Side-chain swaps in a minibinder against a DUF1579 protein

The starting design was a 71-residue minibinder, set against a DUF1579 domain-containing protein from a Pseudomonadota bacterium. All structures and binding outcomes here were predicted by computer, and none was measured.

Target: MGLSATCWATSNLPNTFSGLAGRWSGHGIVKPGSGPAESFKCVVTYIPQGSPTRLQQNLRCSSANYKLDARTHLELRGDRVVGRWQDNIYTGLNGTVSGVVKDGGFDVVLTGQFFQARMIIAGSRCEQLVKVTPARADYIREVSASLKKC

Starting design: QLNPKYSFFGLSPEELKVYAKIKKYKENGELSEEEKEELFKEAQKNVKDYSPEFKEYVKKFFKSIGYELKD

Folding the sequences together gives this model.
């Protein structure tokens, strides 16, 4: 009877990733440090990793001049989120994730050798907002996206 | 299929050009002396625009191959 925890895993429970699982797609905006904003087409896939507290996120967005393609492994420790991210385009660019579960998603800082950004995922069962804000805005100022699963 | 121009994870396009060549050298040892000098000149031209973290990375690399990058 290993299913009782999954029956508890609703979007309102703060300590589980289970409401995120699946393929989310939609559109957004990338705002560079200079120059015009561009429409972003995004797909985010969350793959459970053997428990409701472990999750792989594959985040893929693209526009005419920009591409975001990253893999992140996440783990819940209580209400804390920890993990590691990796850029699939430039695989030497990778780092850590640290933050909290909140708002049907998570609010984390991504940290690497050359990079720091805040990533906020907020949503409900079928809708998700993604916002990524690099600490330095001189080349990318913001990414935002609105995604659906249902 | 889109042809991406950037990674979002910390480096500008100018930094990525230099980073890619450094990575190629570190993996394969394939830069000629002329290519090393050309890469150094490119880095020296742009170094004032690099992030502090990328400056430190490239300074360390160039020191290891006999060049001193001045910012």
């Amino acid at each position: 009877m290993g299913l009782s925890a999954t029956c508890w895993a609703t979007s309102n429970l703060p300590n589980t990733f289970s409401g995120l699982a699946g393929r989310w797609s939609g559109h957004g905006i990338v705002k560079p440090g200079s120059g015009p904003a561009e429409s972003f087409k995004c797909v985010v896939t969350y793959i459970p990793q053997g428990s409701p507290t472990r999750l792989q996120q594959n985040l893929r967005c693209s526009s005419a001049n920009y591409k975001l393609d990253a893999r992140t492994h996440l783990e819940l420790r209580g209400d804390r989120v920890v993990g590691r991210w990796q850029d699939n385009i430039y695989t030497g660019l990778n780092g850590t994730v640290s933050g909290v579960v909140k708002d049907g998603g998570f609010d984390v800082v991504l940290t690497g050798q050359f990079f720091q950004a805040r990533m906020i995922i907020a949503g409900s069962r079928c809708e998700q907002l993604v916002k990524v804000t690099p600490a330095r805005a001189d080349y990318i100022r913001e990414v935002s996206a609105s995604l659906k699963k249902c | 299929q889109l042809n991406p121009k950037y990674s979002f994870f910390g480096l500008s396009p100018e930094e990525l050009k230099v980073y890619a060549k450094i990575k190629k050298y570190k993996e394969n040892g394939e830069l000629s002396e002329e290519e090393k000098e050309e890469l150094f000149k490119e880095a020296q031209k742009n170094v004032k625009d690099y992030s502090p973290e990328f400056k430190e990375y490239v300074k360390k690399f160039f020191k290891s191959i006999g060049y001193e990058l001045k910012d």

The binder laid an early loop across the target, with Y6 against target Y66 and Y139, S7 hydrogen-bonded to target D87, and F8 and F9 on a largely hydrophobic surface around target L68. From helix 1, L16 met target Y90. Binder L11, Y19, E53, F54 and Y57 gathered around target F114. Each trial was built on, and compared with, the best design so far, called the template.

Trial 1, G10Y, ranked about level with the template. The loop glycine had only grazed target F114 and F115, whereas tyrosine lay against W85, D87, L93 and F115. The pose shifted and binder S7 lost its hydrogen bond, so gains and losses may have cancelled.

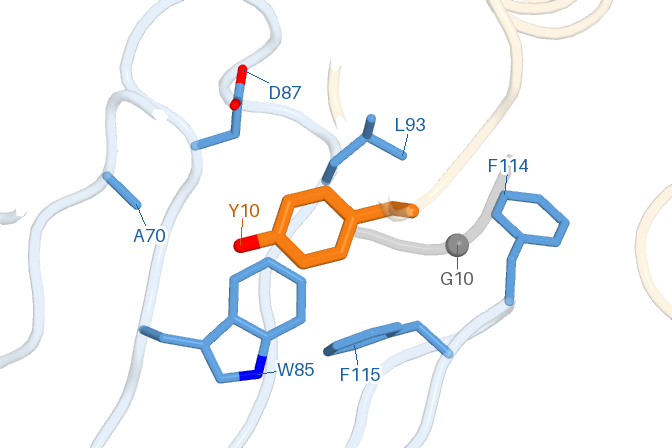
G10Y near target W85, D87, L93 and F115, with the old side chain gray, the new one orange and target residues blue. The close-ups each come from a single predicted structure, whose polar contacts are dashed; only those that persist from model to model count as bonds in the text.

In trial 2, S7D left predicted affinity essentially unchanged. A hydrogen bond to target D87 gave way to two neighboring negative charges. New contact with target I89, and hydrogen bonds from binder K5 to target S62 and S63, perhaps offset the repulsion.

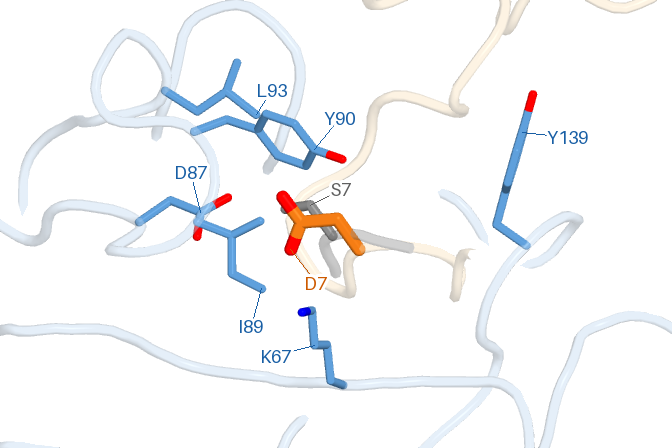
S7D beside target D87, I89 and Y90.

Trial 3 paired F8S with P52V and ranked much the same. Serine gave up the ring's packing against target L68, I140 and V143, while valine in helix 3 lost proline's faint touch on target R136. The F8 ring apparently contributed less than its contacts suggested.

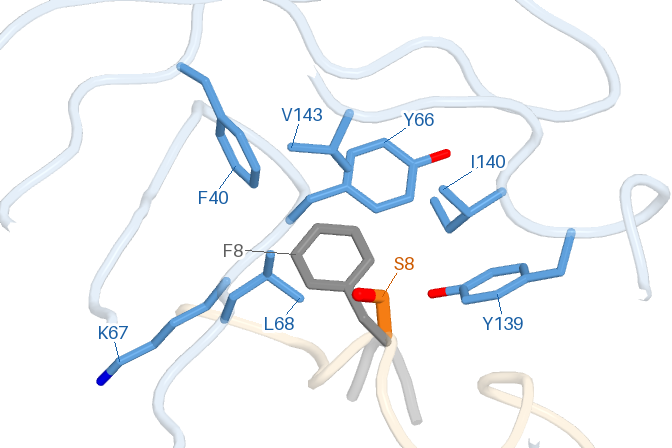
F8S with target L68, I140 and V143.

Trial 4 combined N3I, P4Y, L16M and Y57L, and ranked lower. Binder N3 and P4 had made little contact, but L16 had rested on target Y90, and Y57 on target Q113 and F114. Disturbing those helix contacts may have hurt, though the variant could not be placed reliably and no swap was isolated.

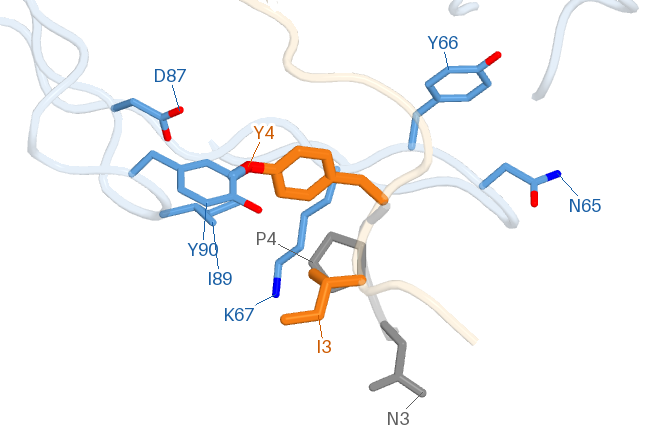
P4Y and N3I with target N65, Y66 and K67.

P4D and F54Y, in trial 5, made no appreciable difference to predicted binding. Aspartate lost a glancing contact with target K67, and tyrosine kept an aromatic ring from helix 3 against target F114.

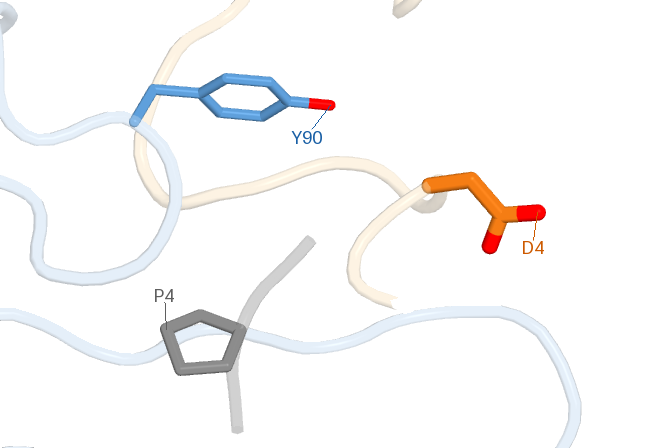
P4D near target Y90, with the old binder laid onto the new pose.

Trial 6 introduced S7M, L11V, P13W and F54Y, and predicted affinity was lower. Methionine removed the hydroxyl that had bonded to target D87, and valine shortened a side chain that had reached target L93 and F114. Either could have mattered, but there was no dependable pose to judge from.

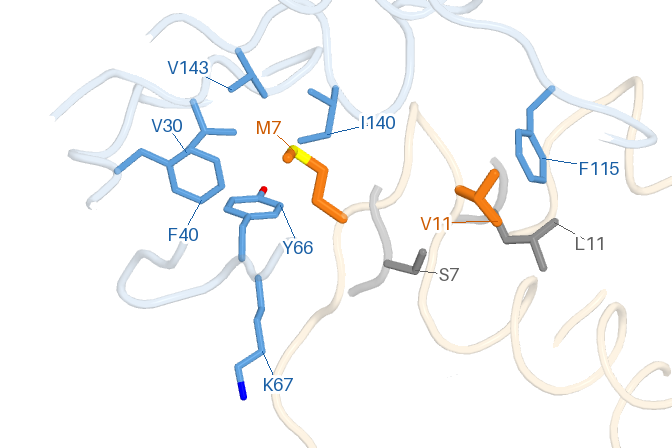
S7M and L11V with target Y66, K67, F115 and I140.

With E53I, trial 7 held about the same rank. Both side chains leaned on target F114 from helix 3, suggesting that this contact did not need a charge.

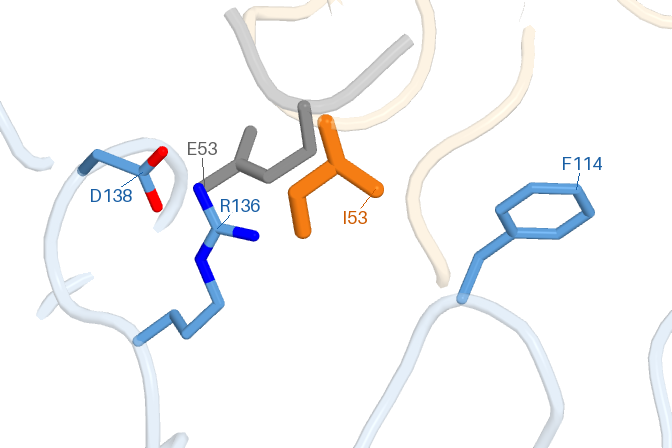
E53I near target F114 and R136, with the old binder overlaid on the new pose.

Trial 8, Y19F, was predicted to bind about as well as the template. The helix 1 ring stayed on target L93 and F114 and also met G92, so its hydroxyl seemed dispensable.

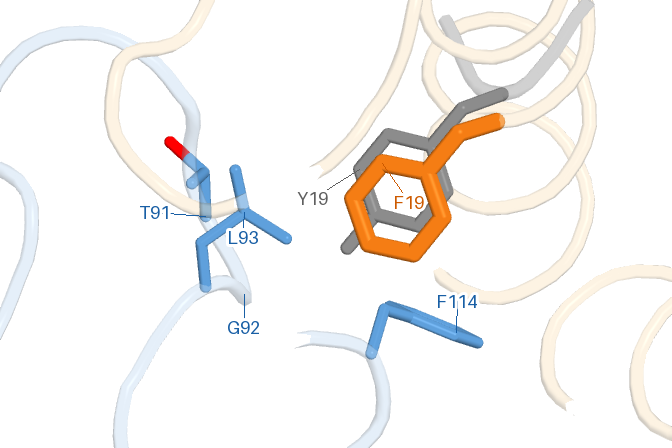
Y19F beside target G92, L93 and F114.

Trial 9 made F54Y alone, and the ranking hardly moved. Either ring sat against target F114. Binder K5 picked up contacts with target S63 and K67 to no evident benefit, and the starting design remained the template.

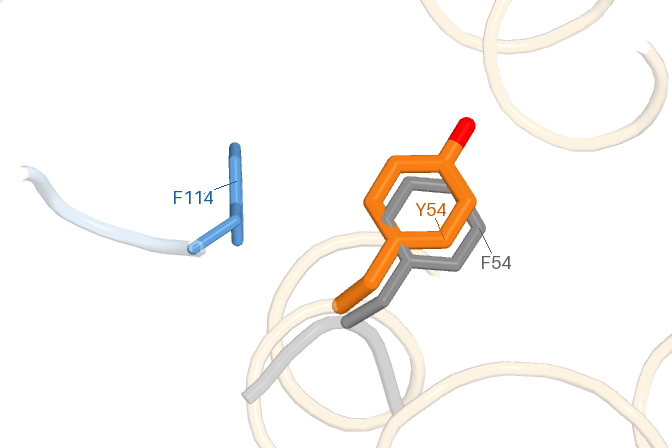
F54Y beside target F114.

In trial 10, K23Q was predicted to boost binding, and it entered the template. The helix 1 lysine had skimmed target G92, while glutamine made no lasting contact, and binder S7 came away from target Y90. The swap removed a positive charge, but the contacts did not explain the gain.

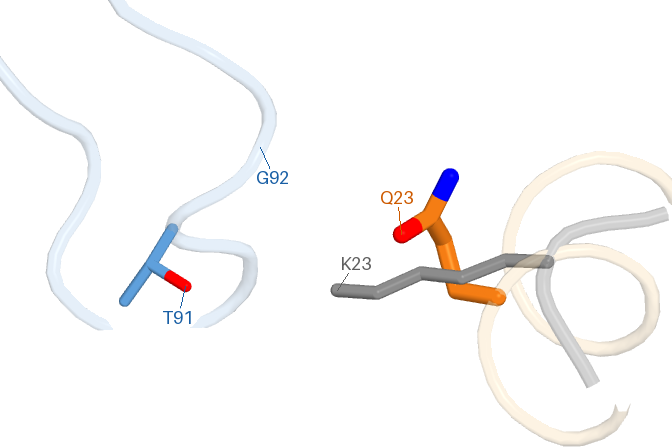
K23Q near target T91 and G92.

Trial 11, G10S with S51P, ranked lower. Binder S51, in a loop, had hydrogen-bonded to target R136 in this template, and proline has no hydroxyl to offer. Replacing glycine may also have restricted the early loop near target F114 and F115. The variant's placement was too uncertain to check either idea.

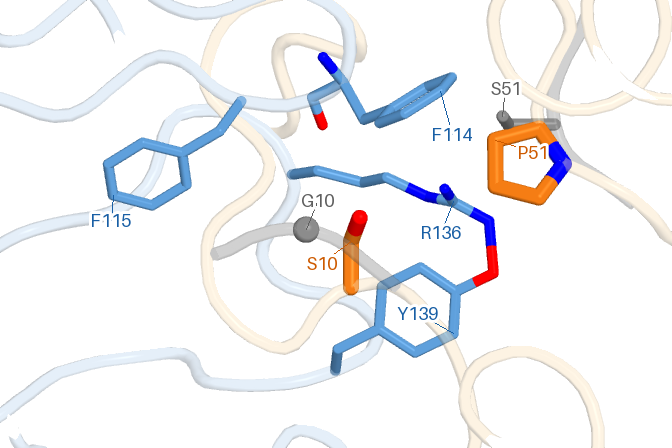
G10S and S51P laid onto the earlier pose, near target F114, F115 and R136.

Trial 12 brought S7I and S12D, and predicted affinity was higher, so both loop swaps were kept. Position 7 traded light contacts with target L93 and I140 for equally light ones with K67, D87 and Y139. Position 12 stayed against target Y139. These small changes left the cause unclear.

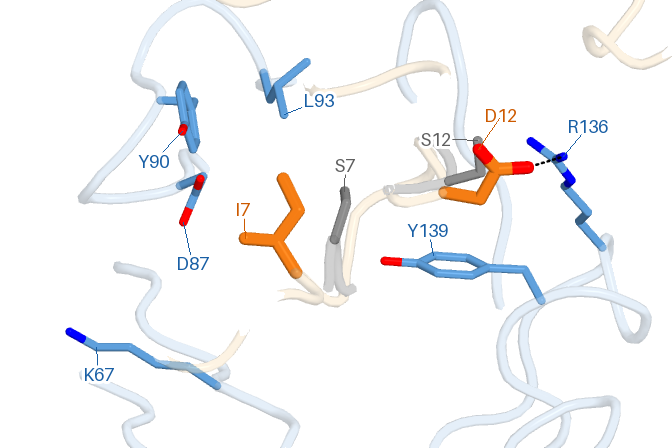
S7I and S12D with target K67, D87 and Y139.

Trial 13, with P4V, F8G and F9G, ranked higher and became the template. Valine kept proline's contact with target K67 and added Y66. Both phenylalanines had lain against target F115, and F9 against target L68 too, whereas the glycines only brushed the surface. A less bulky, more flexible loop may have settled more easily, though no single swap could be credited.

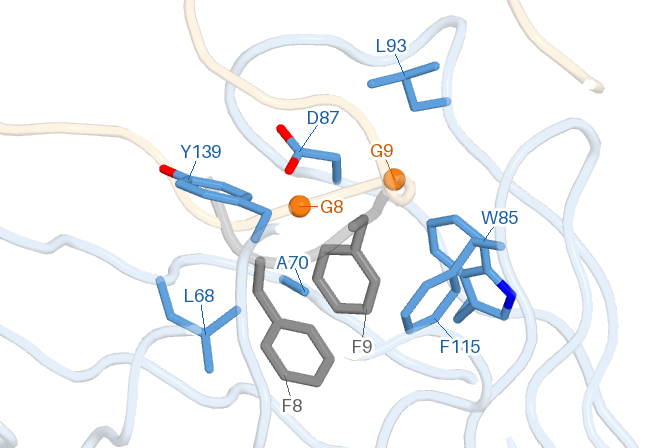
F8G and F9G with target L68, W85, L93 and F115.

Y6H, in trial 14, raised predicted affinity and was carried forward. By then the loop tyrosine lay against target K67, D69, D87, I89 and Y90. Histidine let go of the first two but kept the rest, including a hydrogen bond to target D87 and one from its backbone to target Y139. The smaller polar ring may have fitted better beside the aspartate.

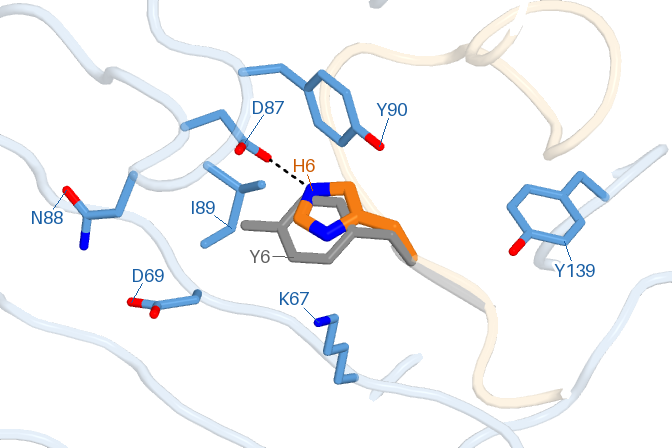
Y6H among target D87, I89, Y90 and Y139.

Trial 15 combined G8Q, P13I, Q23N and P52N, and ranked far lower, with no trustworthy pose. Binder G8 had lightly touched target D87 and L93, and P13 had rested on target Y139, while the other two made little or no contact. Crowding the loop or altering the start of helix 1 were plausible causes.

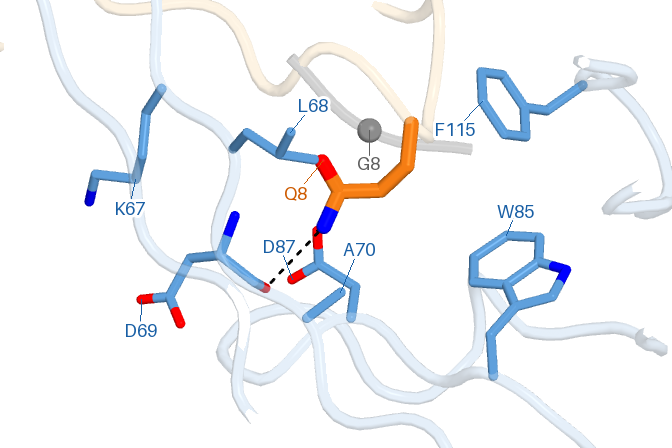
G8Q with target L68, W85 and D87.

In trial 16, K17R, Y19W, E53A and V58A were together predicted to boost binding, and all joined the template. Tryptophan lost tyrosine's hydrogen bond to the backbone of target G92 but spread across Y90, G92, L93 and F114. Binder A53 still met target F114, and positions 17 and 58 stayed off the interface. The broader ring was a likely contributor, but was not tested alone.

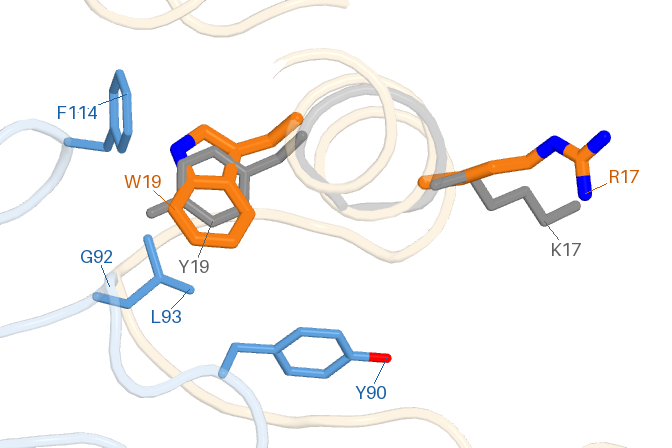
Y19W and K17R with target Y90, G92, L93 and F114.

Trial 17 made K5S, H6F, L16Y and S51W, and predicted affinity was far lower. The pose shifted, and phenylalanine, lacking histidine's side-chain hydrogen bond to target D87, lay among target L59, L68, A70, L110 and M119. Binder position 5 lost its backbone pairing with target N65 and K67, as did I7 with K67, although binder V4 gained such a bond. Y16 added target L93 and W51 leaned on target R136, apparently too little to repay the loop's displacement.

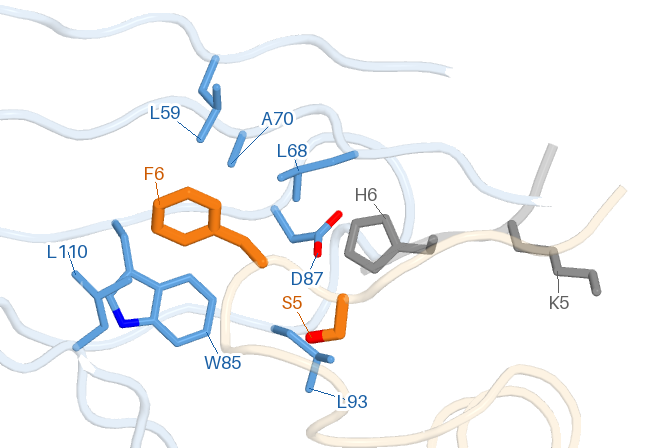
H6F and K5S with target L59, L68, A70 and D87, the old binder laid onto the new pose.

K5L, D12E and L16I, in trial 18, were predicted to diminish binding greatly. All three altered interface residues: K5 had paired with target N65 and K67, D12 had met target Y139, and L16 target Y90. No reliable pose emerged, so the loss could not be traced to one swap.

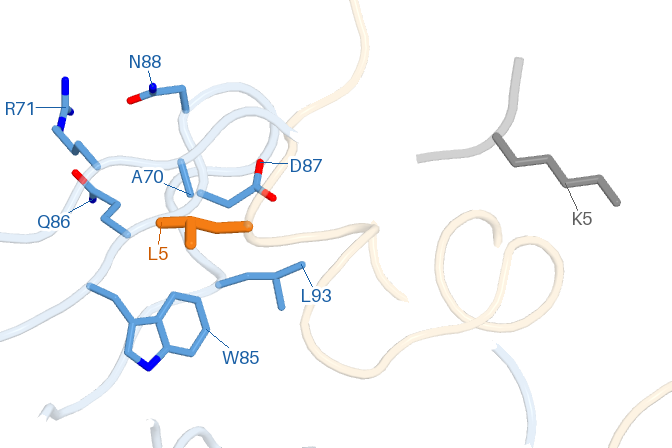
K5L laid onto the earlier pose, with target W85, D87 and N88.

The best design came from trial 16. It ranked far higher than the start, had a confidently predicted interface, and carried P4V, Y6H, S7I, F8G, F9G, S12D, K17R, Y19W, K23Q, E53A and V58A.

Final design: QLNVKHIGGGLDPEELRVWAKIQKYKENGELSEEEKEELFKEAQKNVKDYSPAFKEYAKKFFKSIGYELKD

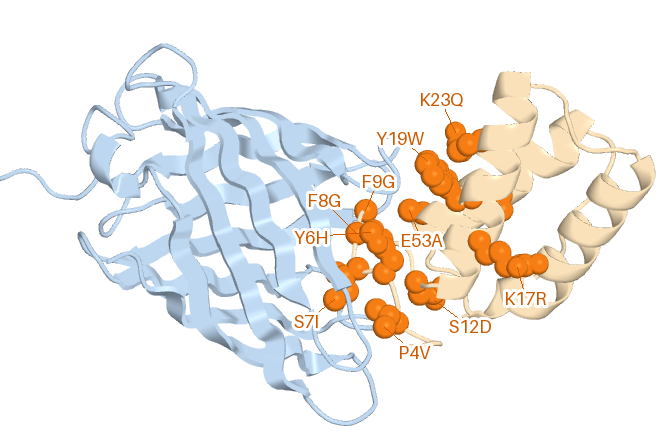
The final complex, with the target pale blue, the binder pale orange and side chains that differ from the start as orange spheres.

The predictions favored a binder loop running along target N65 to L68, with backbone hydrogen bonds from K5 and I7 and aliphatic packing from V4 and I7. At position 6 they preferred histidine, a compact ring able to hydrogen-bond to target D87. Glycines at 8 and 9 suited this arrangement, and binder D12 and P13 covered target Y139.

They also favored hydrophobic cover for target Y90, L93 and F114, supplied by leucines at binder positions 11 and 16 and aromatic rings at 19, 54 and 57, while position 53 tolerated varied side chains. Extra bulk at position 10 brought no predicted gain. The changes to avoid, all inferred from grouped swaps, were a nonpolar ring at 6, displacement of the loop's backbone pairing, and replacement of K5, P13, L16 or S51.